# Reading substitutions in a nanobody against a DUF559 protein

The target is a bacterial protein containing a DUF559 domain, and the sequence used may be just one domain of it.

Target sequence: MPNTSNPALRAYAQKLRRNMTAEERRLWNGFLRSLPFTVNRQKVIGNFIVDFYCARARLVIELDGSQHYRKTGKAADHARDAFLNSLGLTVLRYSNLDINRNFTGVCADIARHLP

Starting nanobody: QVQLVESGGGLVQPGGSLRLSCAASGSVSLIISSGWYRQAPGKQRELVAHISYGGSTNYADSVKGRFTISRDNAKNTVYLQMNSLKPEDTAVYYCNEYILGYDEDDPDDYFIEESWGQGTQVTVSS

The site combines helical residues from target Arg26 to Ser34 and Phe103 to Arg112 with loop residues Phe31, Leu35, Pro36, Phe37, Leu114 and Pro115. Numbering runs sequentially along each chain, without an antibody scheme. Every structure and binding outcome here is predicted by computation, and none is measured.

Each design is compared with the baseline, the best design so far. Substitutions are always in the nanobody, in its binding loops CDR1, CDR2 and CDR3.

## Tyr110→Val

What happens when valine replaces this CDR3 tyrosine?

The predicted loss is large. Tyr110 rests against target Phe103 and Thr104, whereas the variant has no reliable binding pose. Valine is hydrophobic but short and branched, so it probably cannot reach that surface.

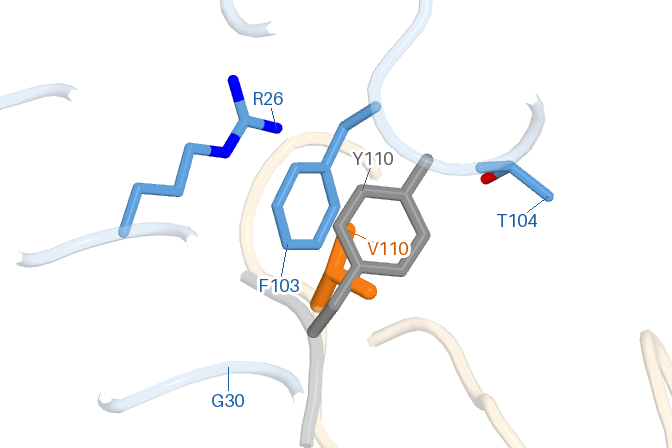
Tyr110→Val near target Arg26, Gly30, Phe103 and Thr104, with the old side chain gray, the new one orange and target residues blue. These views use one predicted model apiece and draw its polar contacts as dashes; the text counts only contacts that most of the models share.

## Ser29→His, Tyr98→Arg and Phe111→Trp

How does one substitution in CDR1 fare alongside two in CDR3?

Together they are expected to hurt badly. In the baseline, Tyr98 packs against target Pro36, while Ser29 and Phe111 only graze target Thr104 and Gly30, respectively. The variant cannot be placed with confidence. Trading a ring for a charge beside proline may be costly, but the added bulk at the other positions could also be responsible.

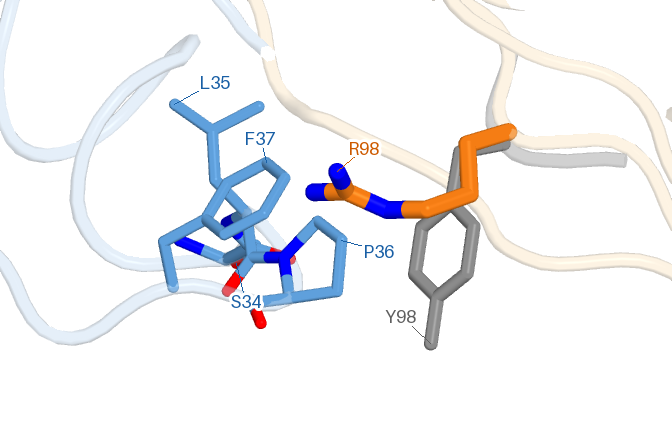
Tyr98→Arg, laid onto the earlier pose, near target Ser34, Leu35, Pro36 and Phe37.

## Leu30→Phe

What does an aromatic ring do at this CDR1 position?

It is predicted to be neutral. Leu30 lies against target Cys107 and Ala108, and phenylalanine keeps those contacts while reaching Ala111. These small helix residues seem to accommodate either hydrophobic shape. The baseline keeps leucine.

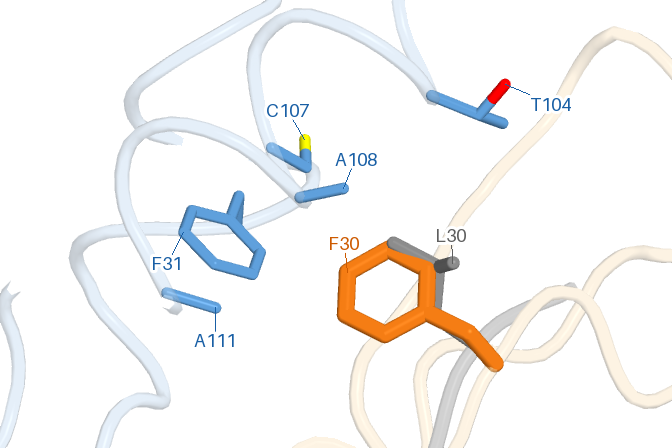
Leu30→Phe near target Phe31, Thr104, Cys107, Ala108 and Ala111.

## Phe111→Gly

What follows from removing this CDR3 side chain?

Little change is expected. Phenylalanine only brushes target Gly30, and glycine does the same, suggesting that the ring contributes little. The baseline is unchanged.

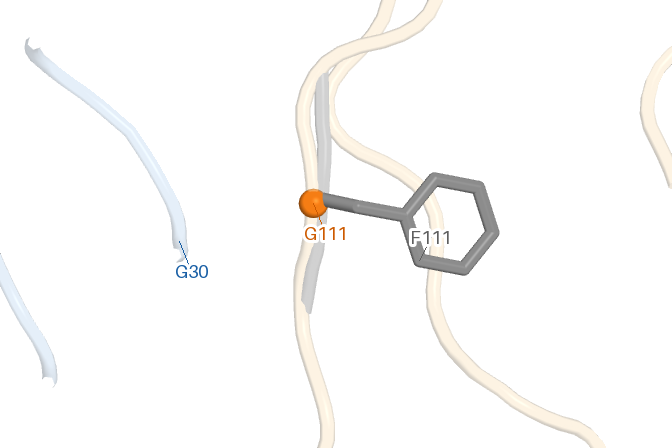
Phe111→Gly beside target Gly30.

## Ser33→Ile

How does isoleucine compare with serine in CDR1?

The substitution is a predicted gain. Ser33 has no consistent contact with the target, but Ile33 packs against target Pro36 and Phe37. A larger, nonpolar side chain plausibly covers ring surfaces that serine leaves unused. Nanobody Ser56 also comes to rest on target Pro115. This design becomes the baseline.

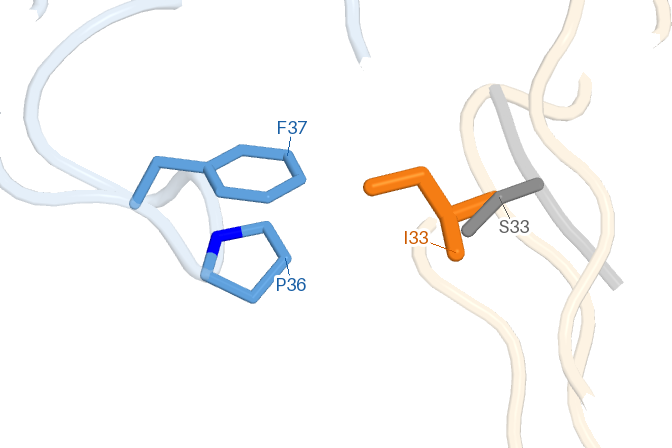
Ser33→Ile beside target Pro36 and Phe37.

## Asn58→Met

What is the effect of methionine at this CDR2 position?

It is predicted to be strongly deleterious. Asn58 makes only glancing contact with target Pro115, yet the variant has no dependable pose. The contacts do not explain so large an effect.

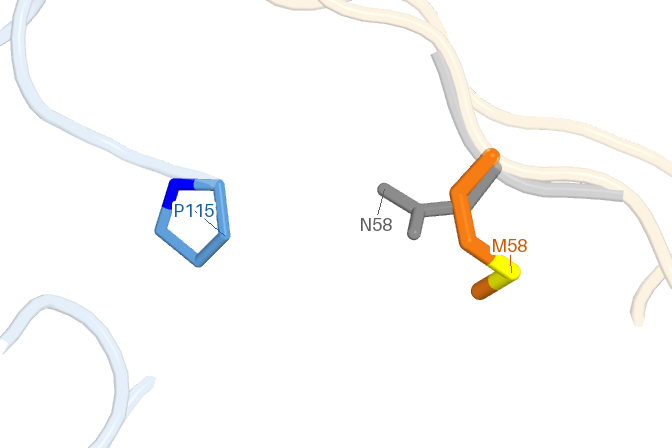
Asn58→Met, laid onto the earlier pose, beside target Pro115.

## Tyr53→Ile, Leu100→Val and Phe111→Arg

What comes of changing CDR2 and CDR3 together?

The result is a large predicted loss. Tyr53 spans target Ala108, Ala111 and Arg112, Leu100 sits on target Cys107, and Phe111 skims target Gly30. No convincing pose remains after the substitutions. Shortening the side chains at 53 and 100 could loosen packing along the helix, though their effects cannot be separated from that of the new arginine.

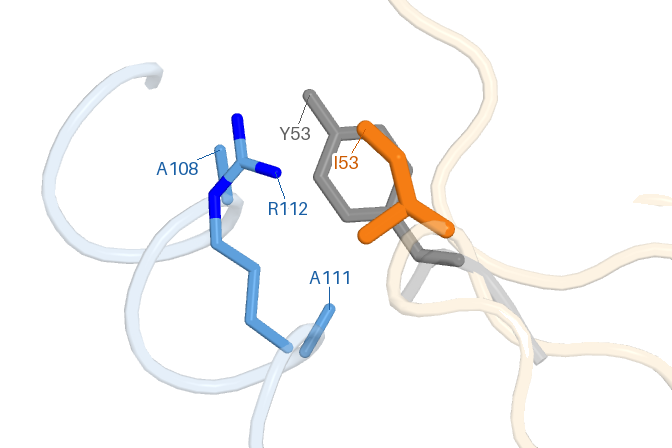
Tyr53→Ile near target Ala108, Ala111 and Arg112.

## Leu30→Gly

How does glycine fare in place of this CDR1 leucine?

It is expected to hurt severely. Leucine covers target Cys107 and Ala108, while the glycine variant has no trustworthy pose. Since phenylalanine is tolerated, the position probably needs hydrophobic bulk more than an exact shape. Glycine may also make the loop too flexible.

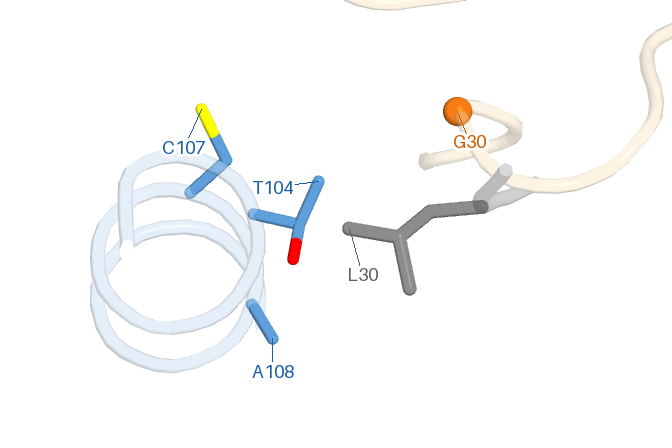
Leu30→Gly, laid onto the earlier pose, near target Thr104, Cys107 and Ala108.

## Ser56→Gly, Leu100→Gln and Tyr110→Met

What does this combination across CDR2 and CDR3 do?

It is predicted to be highly deleterious. In the baseline, Ser56 meets target Pro115, Leu100 meets target Cys107, and Tyr110 meets target Phe103 and Thr104. The variant's placement is uncertain. A polar amide may suit the cysteine surface poorly, but no individual substitution can be blamed.

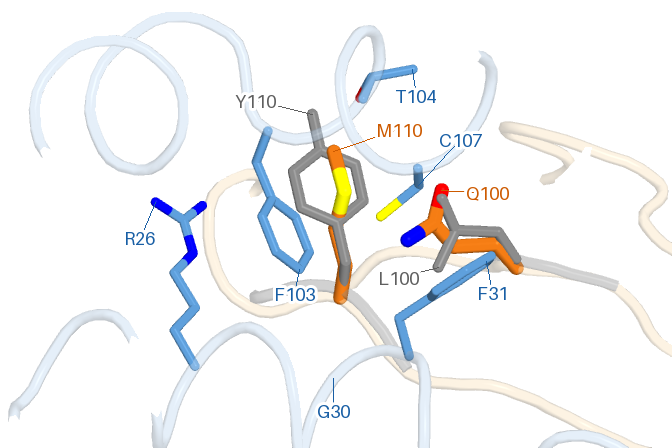
Leu100→Gln and Tyr110→Met near target Arg26, Gly30, Phe31, Phe103, Thr104 and Cys107.

## Ile32→Arg

What happens when this CDR1 position gains a positive charge?

A large loss is predicted. Ile32 nestles against target Phe31 and Ala111, and with arginine there is no reliable pose. A long, charged side chain is probably hard to bury among these nonpolar neighbors.

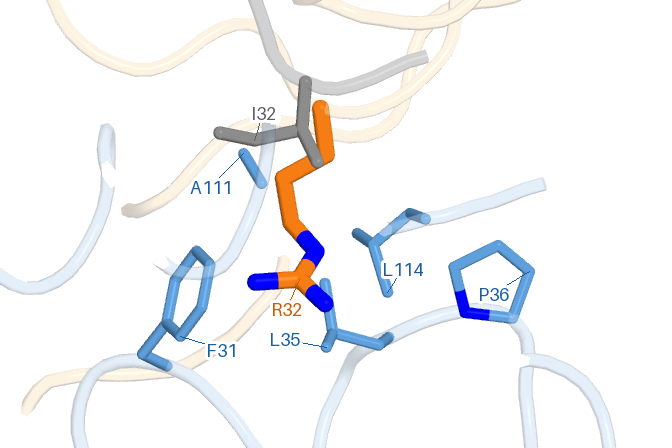
Ile32→Arg, laid onto the earlier pose, near target Phe31, Leu35, Pro36, Ala111 and Leu114.

## Ile112→Leu

What difference does exchanging these isomers make in CDR3?

The exchange is expected to help. Ile112 packs against target Phe31 and Ser34. Leucine retains those contacts, adds target Leu35 and forms a backbone-to-backbone hydrogen bond with target Gly30. Moving the branch farther from the main chain may let both side chain and backbone settle more closely. The baseline now carries Ile33 and Leu112.

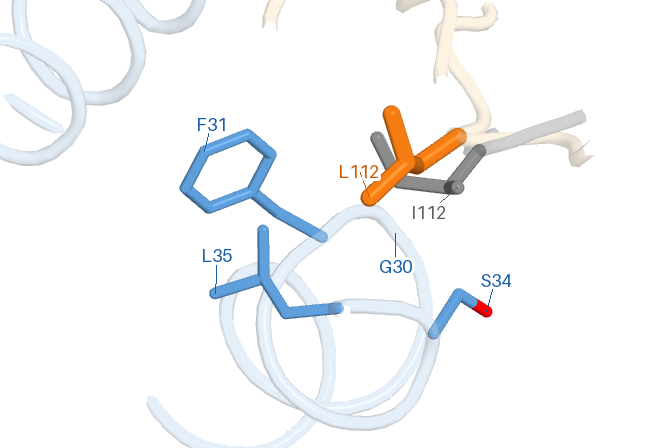
Ile112→Leu near target Gly30, Phe31, Ser34 and Leu35.

## Tyr53→Arg, Asp108→Leu and Leu112→Tyr

How do these CDR2 and CDR3 substitutions fare as a set?

They are expected to hurt greatly. Before the change, Tyr53 covers target Ala108, Ala111 and Arg112, Asp108 makes a backbone hydrogen bond to target Arg26, and Leu112 fits against target Gly30, Phe31, Ser34 and Leu35. Afterward, no pose is dependable. Arg53 could repel target Arg112, Leu108 removes a negative charge near target Arg26, and Tyr112 could crowd its niche, but none is tested alone.

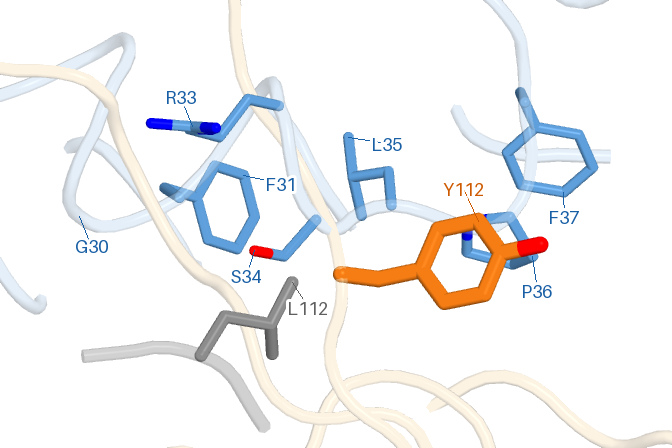
Leu112→Tyr, laid onto the earlier pose, near target Gly30, Phe31, Arg33, Ser34, Leu35, Pro36 and Phe37.

## Ile32→Val, Tyr110→Met and Phe111→Gln

What results from pairing this CDR1 substitution with adjacent ones in CDR3?

The combination is predicted to be beneficial. Val32 keeps target Phe31 but gives up Ala111, and Met110 keeps target Phe103 but gives up Thr104. Where Phe111 only grazed target Gly30, Gln111 hydrogen-bonds to the backbone of target Asn29. Nanobody Leu112 gains a backbone hydrogen bond to target Ser34, while Leu100 loses a contact with target Thr104.

The new hydrogen bonds may outweigh the lost packing, though the credit belongs to the set. Methionine at 110 is evidently acceptable here, perhaps because it reaches farther than valine. All three substitutions enter the baseline.

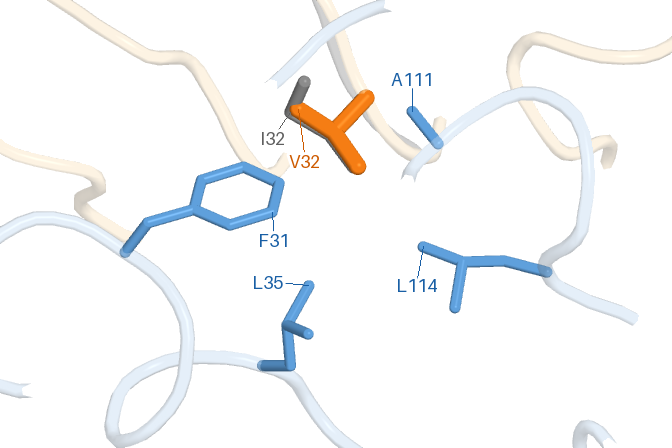
Ile32→Val near target Phe31, Leu35, Ala111 and Leu114.

## Gln111→Tyr

How does tyrosine compare with glutamine at this CDR3 position?

No real change is predicted. The hydrogen bond to target Asn29 gives way to packing against target Asn29 and Gly30. Either interaction seems adequate, which argues against that bond alone explaining the previous gain. Glutamine stays.

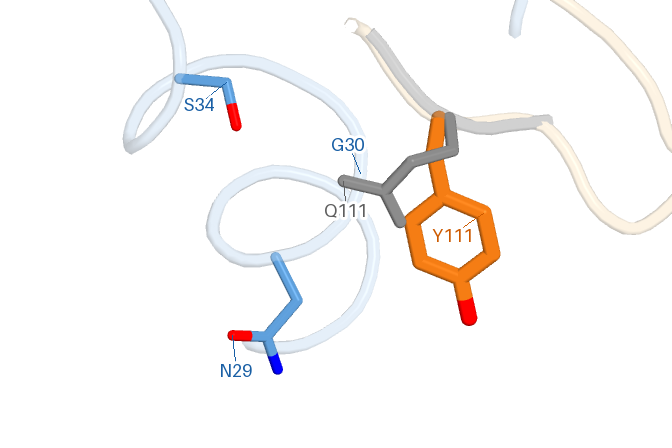
Gln111→Tyr near target Asn29, Gly30 and Ser34.

## Asp108→Glu

What does lengthening this acidic CDR3 side chain do?

It is predicted to be neutral. Both residues make a backbone hydrogen bond to target Arg26 and carry the same charge, so the extra length probably matters little. The baseline retains aspartate.

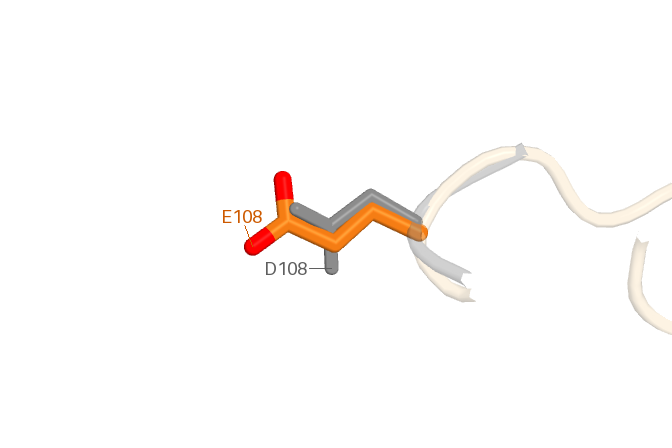
Asp108→Glu, with no target residue close enough to be drawn.

## Gly54→Ala

What is the effect of adding a methyl group here in CDR2?

It is expected to make little difference. Gly54 brushes target Ala111 and Arg112, and alanine brushes only Arg112. Nanobody Ser52 loses its packing and hydrogen bond with target Leu114, and Ser56 leaves target Pro115. The unchanged outcome suggests that these contacts are dispensable in this setting. Glycine stays.

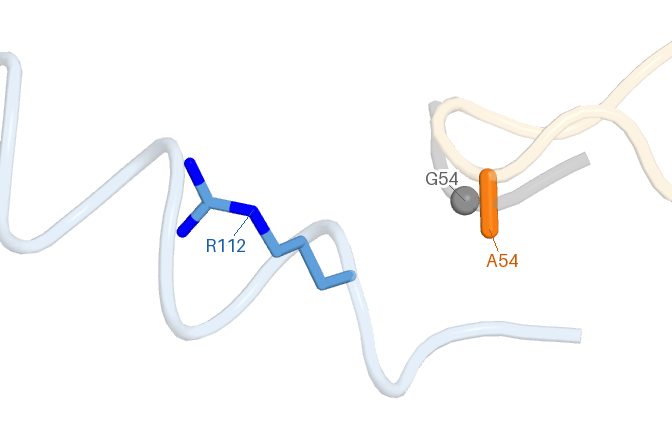
Gly54→Ala beside target Arg112.

## The best design

The best design carries Ile32→Val, Ser33→Ile, Tyr110→Met, Phe111→Gln and Ile112→Leu. It is a large predicted gain over the start, with a confidently modelled interface.

Final nanobody: QVQLVESGGGLVQPGGSLRLSCAASGSVSLIVISGWYRQAPGKQRELVAHISYGGSTNYADSVKGRFTISRDNAKNTVYLQMNSLKPEDTAVYYCNEYILGYDEDDPDDMQLEESWGQGTQVTVSS

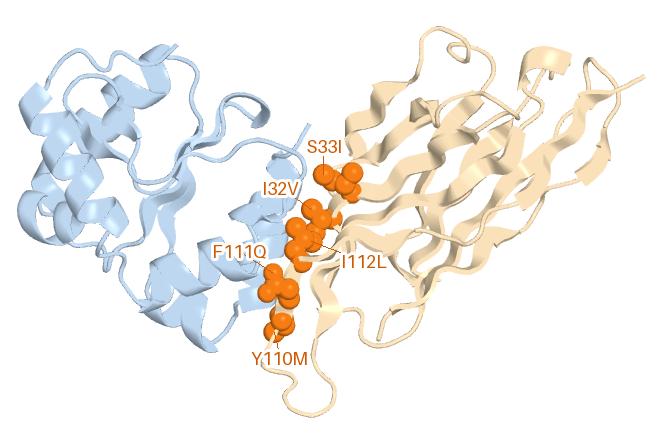
The whole final complex, with the target pale blue, the nanobody pale orange and side chains that differ from the start as orange spheres.

## What this target wants from a binder

The predictions favor well-fitted hydrophobic side chains around target Phe31 to Phe37: isoleucine at nanobody position 33, leucine at 112, and valine or isoleucine at 32. Backbone hydrogen bonds from Leu112 to target Gly30 and Ser34 accompany this packing. Along the helix bearing target Phe103 and Cys107, they favor leucine or phenylalanine at nanobody position 30 and a long side chain, tyrosine or methionine, at 110.

Nanobody Tyr53, Tyr98 and Leu100 also pack at the interface and are sensible to keep, although they are only ever changed in combinations. There is more freedom at 111, where phenylalanine, glycine, glutamine and tyrosine are tolerated, at 108 between the two acids, and at 54 between glycine and alanine.

The predictions disfavor glycine at nanobody position 30, arginine at 32, valine at 110 and, for reasons the contacts leave unclear, methionine at 58.